Researcher: The starting design is a 63-residue minibinder against a Bacillota asparaginase.

The target sequence is MKKILLLATGGTIASVEGNEGLVPGLSAEELLNYFSKSSRNLEIDCKILMNIDSTNMQPEHWKEIANAVFNHYDDYDGFVITHGTDTLAYTSSALSYMLQGLRKPVILTGSQVPISFKKTDAKKNVADALRFACEDVGGVFIVFDSRVIIGTRAVKM

The binder sequence is SREIEIAKRVKRKLDNGERITAAEAMAMAAIMAGVGNFPLEEDRALIREVFPRAMHRYFYEQQ

The predicted pose of the binder on its target:
Amino acid sequence: MKKILLLATGGTIASVEGNEGLVPGLSAEELLNYFSKSSRNLEIDCKILMNIDSTNMQPEHWKEIANAVFNHYDDYDGFVITHGTDTLAYTSSALSYMLQGLRKPVILTGSQVPISFKKTDAKKNVADALRFACEDVGGVFIVFDSRVIIGTRAVKM
Amino acid sequence: SREIEIAKRVKRKLDNGERITAAEAMAMAAIMAGVGNFPLEEDRALIREVFPRAMHRYFYEQQ
Repeated sequence: MKKILLLATGGTIASVEGNEGLVPGLSAEELLNYFSKSSRNLEIDCKILMNIDSTNMQPEHWKEIANAVFNHYDDYDGFVITHGTDTLAYTSSALSYMLQGLRKPVILTGSQVPISFKKTDAKKNVADALRFACEDVGGVFIVFDSRVIIGTRAVKM
Repeated sequence: SREIEIAKRVKRKLDNGERITAAEAMAMAAIMAGVGNFPLEEDRALIREVFPRAMHRYFYEQQ
């Protein structure tokens, strides 16, 4: 049985609808509930690292994400990072440098629609990311919209 | 292009031992994310040289 760590950093995926628009919302337990039902052969832990808009991402945040992967590396078979889509590719490039020599997959993904919405892209994107995180490949990858992109080459719209 | 001029400027700063700003580190990460879209091999090679040097300087050398 594979053990995957899901690291949440913010973005639309965990937002909920408040009175005046989208607000930060879901806890680690609530996010995990969306995925534990679809992952019968998979153990998933979830940690909230930060909750920032990806347009506010700074290099120090990249270091925090990389350190979380380092600190948990031996305890998990793969990693999924949820991240806002605006600068996802930039973070992917930075992590590819900072996490050299990986023997396990580190997968970035996100969504354009909150996971709590009926017509969300989040469930498919994270399910695909979790599936790829079980592969015996090393490196940083983006899994989004049915595509797998090596972390230093994520340039499609 | 503007991206290549940024990479050349960052390279000059690295060659001269100068500090790399957070904005420059962000710019190089964005440029590297799109490296495959640059049609000239010399530009891709420049980006692939400068990006890891800038990241290393910013995170590990210039504290």

How does it sit?

Modeller: Its second and third helices cover a largely helical, hydrophobic target patch including P59, W62, Y90, Y97 and M98. All structures and outcomes here come from computation, with nothing measured in an assay.

Researcher: Take binder mutations M to H at position 26 and F to L at 59. M26 packs against target M57, Q58, P59 and W62, and F59 against target P59, W62, K63 and M98.

Modeller: The modelled interface deteriorates, leaving no reliable pose. Both originals cover target P59 and W62, so lost packing is plausible, though neither mutation is isolated.

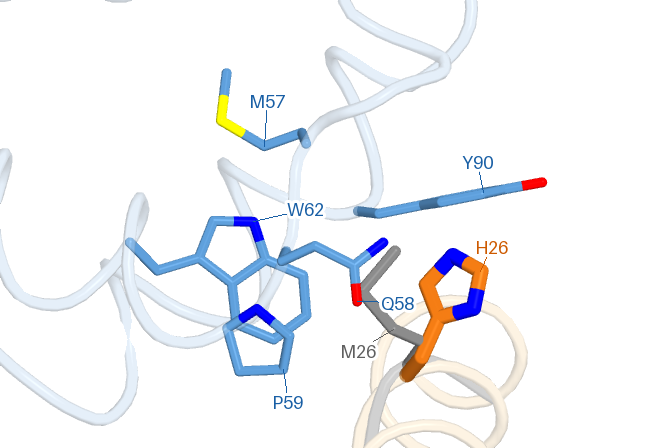
M to H at binder position 26, overlaid on the earlier pose near target P59 and W62, with old side chain gray, new orange and target residues blue. Each close-up shows one of several predicted models, with close polar atoms joined by dashes; the text follows the consensus of the predictions, so the two can differ.

Researcher: What about A to H at 33, F to A at 59 and Y to E at 60? The originals contact target A89, the pocket around W62, and Y97, respectively.

Modeller: The calculation disfavors this design and cannot place it confidently. Removing two aromatic rings probably costs hydrophobic contact.

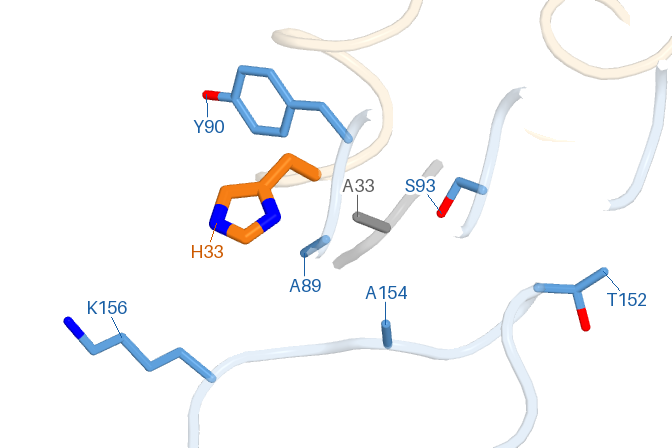
A to H at binder position 33, near target A89 and Y90.

Researcher: And A to S at 22, A to G at 33 and Y to K at 60? These positions rest on target P59, A89 and Y97, in that order.

Modeller: The modelled interface deteriorates, with no trustworthy pose. Each mutation reduces hydrophobic character, and glycine may also loosen the helix.

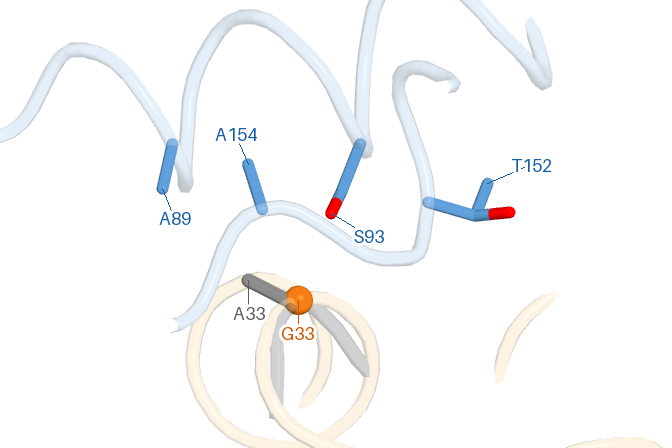
A to G at binder position 33, overlaid on the earlier pose near target A89 and S93.

Researcher: Consider M to Q at 32, N to D at 37 and H to Y at 56. M32 grazes target S93 and T152, N37 grazes target V155, and H56 hydrogen-bonds to target Y97.

Modeller: This combination is disfavored. Its placement is uncertain, so no contacts explain why. The starting design remains the baseline.

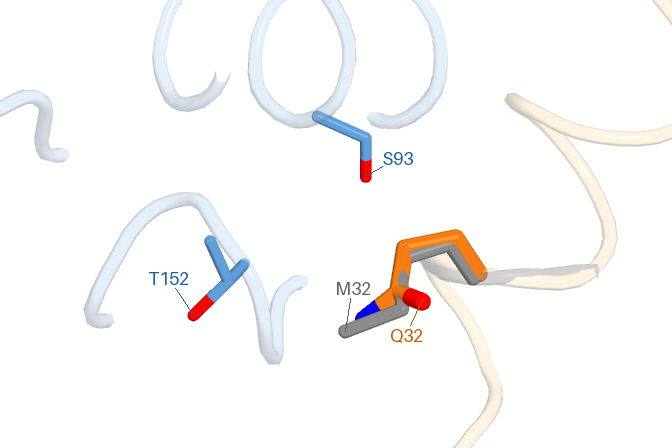
M to Q at binder position 32, near target S93 and T152.

Researcher: Suppose M to Q at 32, beside target S93 and T152, comes with P to S at 52, where proline packs against target Y97.

Modeller: The modelled interface improves, and both mutations enter the baseline. Q32 and S52 only brush those same neighbors. Serine may suit the helix better, or glutamine the exposed edge, but contacts alone don't explain the gain.

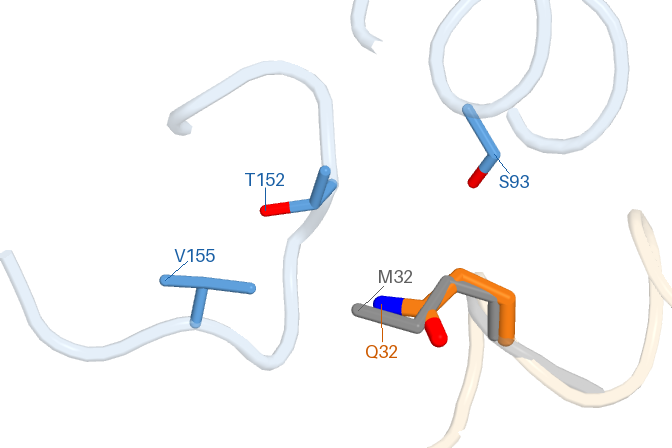
M to Q at binder position 32, with target S93, T152 and V155.

Researcher: Now take A to L at 25, N to D at 37 and H to Y at 56. A25 hardly reaches target P59 and W62, N37 has no stable partner, and H56 hydrogen-bonds to target Y97.

Modeller: The calculation strongly favors this design, which becomes the baseline. L25 packs against target P59 and W62, D37 stays free, and Y56 only skims target Y97. Binder M55 gains target M98 and binder Y58 gains target E60, while binder F51 loses Y97. Leucine plausibly fills a hydrophobic gap. The other two mutations also appeared in a disfavored design, but the backgrounds differ, so credit stays shared.

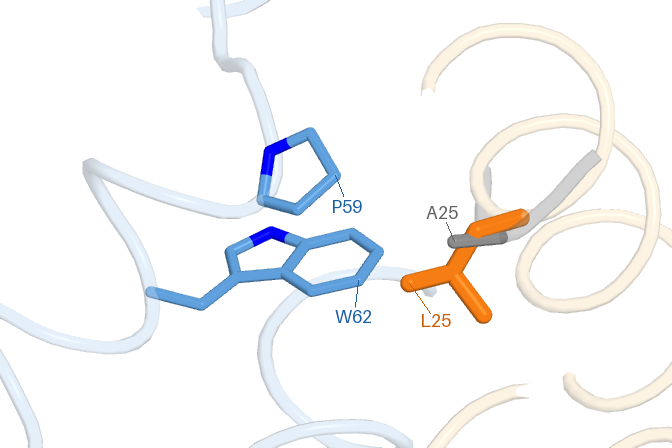
A to L at binder position 25, with target P59 and W62.

Researcher: What of A to P at 33 and Y to P at 56? A33 now sits against target A89 and Y90, and Y56 skims target Y97.

Modeller: The modelled interface deteriorates sharply. The pose shifts: P33 meets target Y97, P56 meets target K63 and M98, and binder F59 loses target W62. Prolines probably distort both contacting helices.

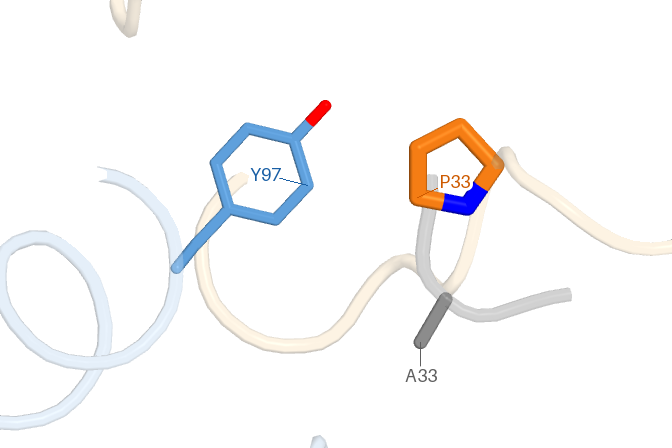
A to P at binder position 33, near target Y97, with the old binder overlaid on the new pose.

Researcher: How about L to M at 25 and F to Q at 51? L25 covers target P59 and W62, and F51 lies on target S93.

Modeller: They are strongly disfavored. M25 keeps the same partners, Q51 moves to target Y97, and binder Q32 gains a hydrogen bond there. That may not repay losing an aromatic ring and leucine's branched shape.

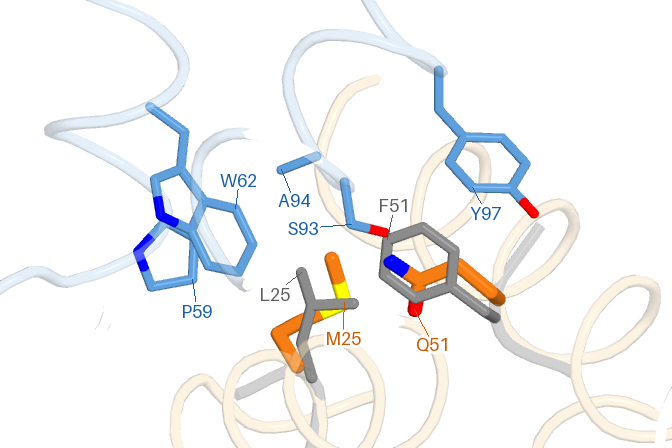
L to M at binder position 25 and F to Q at 51, with target P59, W62, S93 and Y97.

Researcher: Take A to R at 22, A to Q at 29 and G to A at 36. A22 touches target P59, A29 touches target W62 and Y90, and G36 has no lasting contact.

Modeller: The modelled interface deteriorates greatly, and no dependable pose emerges. Long polar side chains may not fit where the alanines sit.

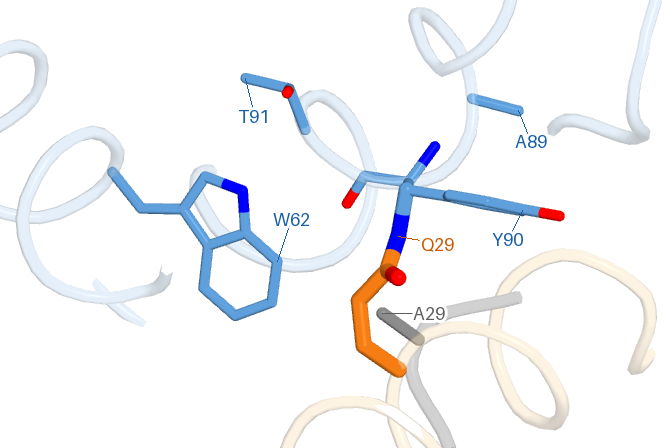
A to Q at binder position 29, near target W62 and Y90.

Researcher: And A to L at 22, against target P59, with A to M at 33, against target A89 and Y90?

Modeller: The calculation heavily disfavors the pair and leaves its placement unresolved. Both remain hydrophobic, which suggests crowding at one or both sites.

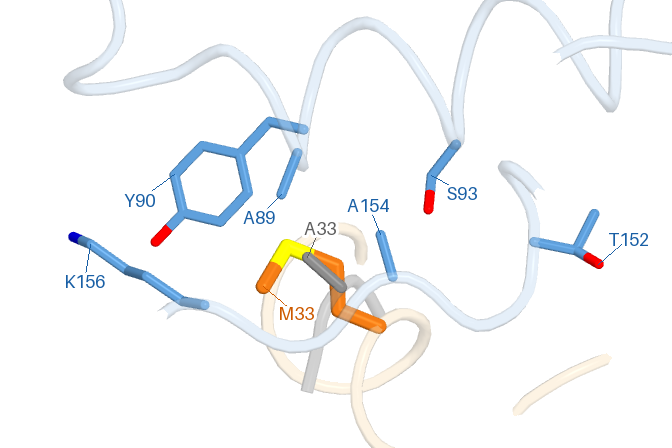
A to M at binder position 33, near target A89 and Y90.

Researcher: Consider M to R at 26, F to R at 59 and Y to L at 60. M26 and F59 share target P59 and W62, while Y60 now just grazes target Y97.

Modeller: The modelled interface deteriorates markedly, without a credible pose. Two arginines may be hard to bury against this hydrophobic patch.

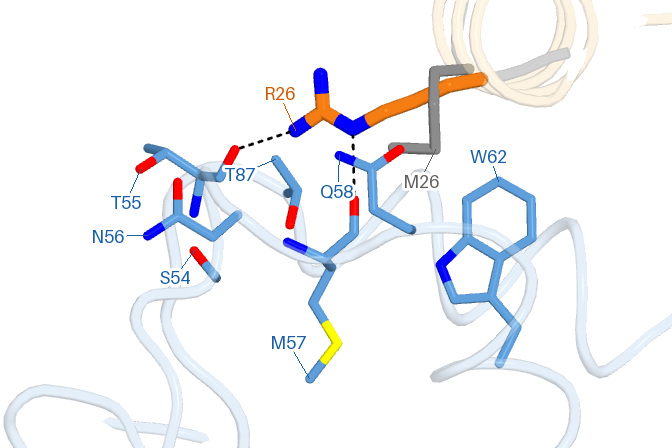
M to R at binder position 26, near target M57, Q58 and W62.

Researcher: What about A to L at 29, A to H at 33 and Y to M at 56? The alanines span target W62, A89 and Y90, and Y56 skims target Y97.

Modeller: This is strongly disfavored, with no settled placement. Extra bulk could hold the second helix off the target.

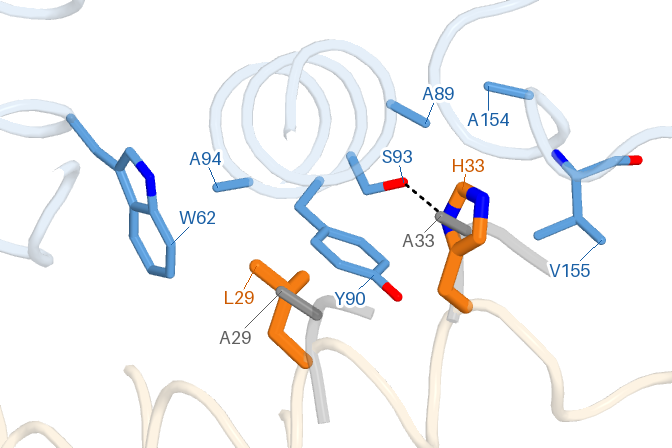
A to L at binder position 29 and A to H at 33, near target W62, A89 and Y90.

Researcher: Now A to I at 30, Q to N at 32 and Y to F at 60? A30 rests on target Y90, Q32 brushes target S93 and T152, and Y60 brushes target Y97.

Modeller: The modelled interface deteriorates substantially. I30 keeps target Y90 and N32 hydrogen-bonds to target S93, but F60 has no stable partner and binder A29 loses Y90. Isoleucine may wedge the surfaces apart.

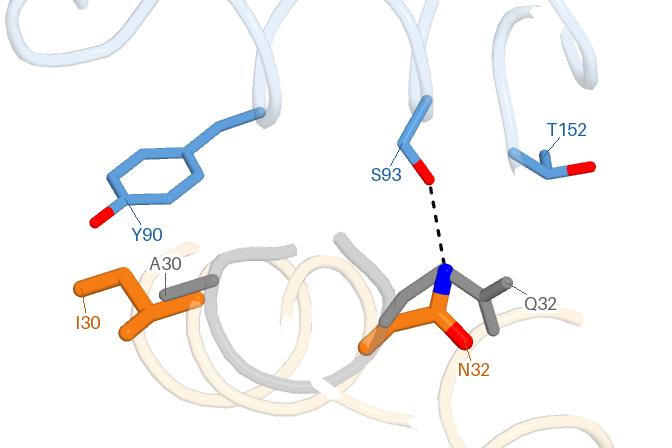
A to I at binder position 30 and Q to N at 32, with target Y90, S93 and T152.

Researcher: Take A to D at 30 and S to L at 52, which in the baseline lie against target Y90 and Y97, respectively.

Modeller: The calculation disfavors them by a wide margin. Yet D30 packs against and hydrogen-bonds to target Y90 and forms a salt bridge with target K156, while L52 retains target Y97. Burying a larger, charged group may cost more than those bonds return, though leucine could also contribute.

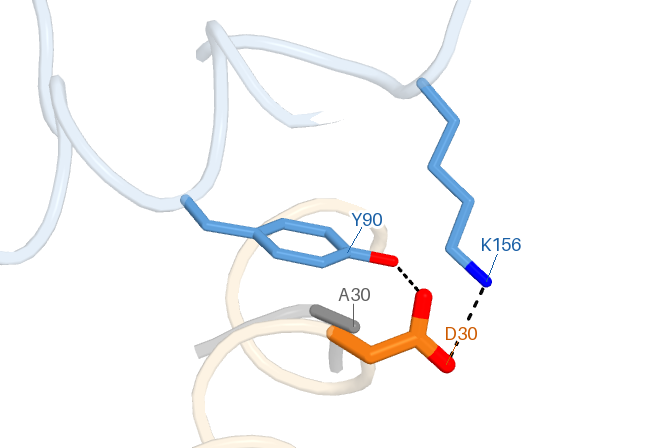
A to D at binder position 30, with target Y90 and K156.

Researcher: And A to L at 29, Q to M at 32 and Y to P at 60? A29 meets target W62 and Y90, Q32 grazes target S93 and T152, and Y60 grazes target Y97.

Modeller: The modelled interface deteriorates severely, and the pose is unreliable. Crowding at 29 or a helix disturbed by proline could be responsible.

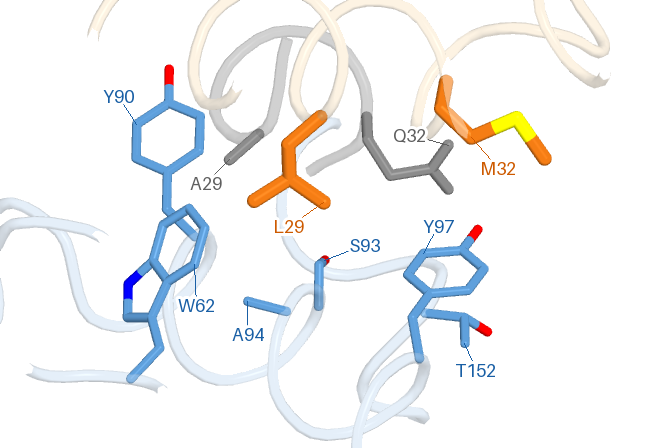
A to L at binder position 29 and Q to M at 32, near target W62, Y90 and S93.

Researcher: What about R to E at 9 and M to K at 26? R9 has no steady target partner, and M26 packs against target Q58, P59 and W62.

Modeller: The modelled interface is essentially unchanged, so the baseline stays. E9 remains free. K26 keeps methionine's partners and hydrogen-bonds to the backbone of target M57. Binder A33 gains a backbone hydrogen bond with target A154, while binder F59 loses target W62. Lysine's slender chain probably mimics methionine.

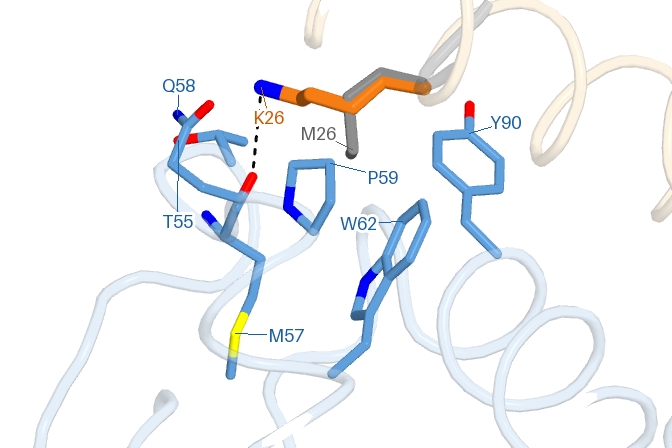
M to K at binder position 26, with target M57, Q58, P59 and W62.

Researcher: Which design is best overall?

Modeller: The one carrying L25, Q32, D37, S52 and Y56. The calculation favors it strongly over the start and predicts its interface confidently.

Its sequence is SREIEIAKRVKRKLDNGERITAAELMAMAAIQAGVGDFPLEEDRALIREVFSRAMYRYFYEQQ

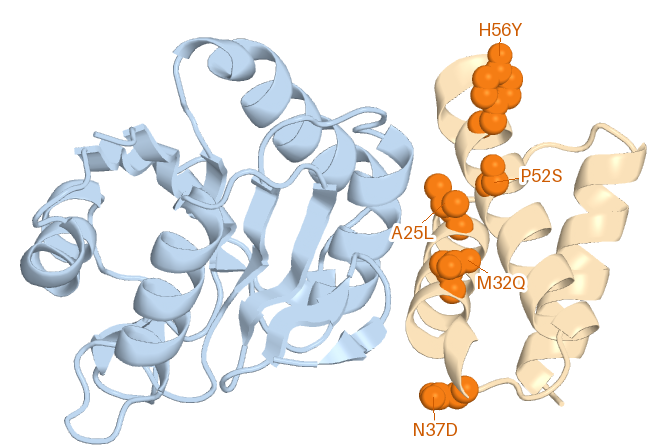
The whole final complex, with target pale blue, binder pale orange and mutated side chains as orange spheres.

Researcher: So what does this target want?

Modeller: The predictions favor hydrophobic coverage of target P59 and W62, supplied by binder L25, M26, M55 and F59, with the latter two also reaching target M98. Lysine appears tolerable at binder position 26. They favor small alanines at binder positions 22, 29, 30 and 33, close against target P59, W62, A89 and Y90. Around these, binder F51 lies on target S93, S52 on target Y97, and Y58 packs against target P59 and hydrogen-bonds to target E60.

The predictions argue against enlarging those alanines, replacing F51 or F59, introducing prolines into the contacting helices, or trading close packing for polar bonds. Since mutations came in groups, these preferences are inferred from combinations.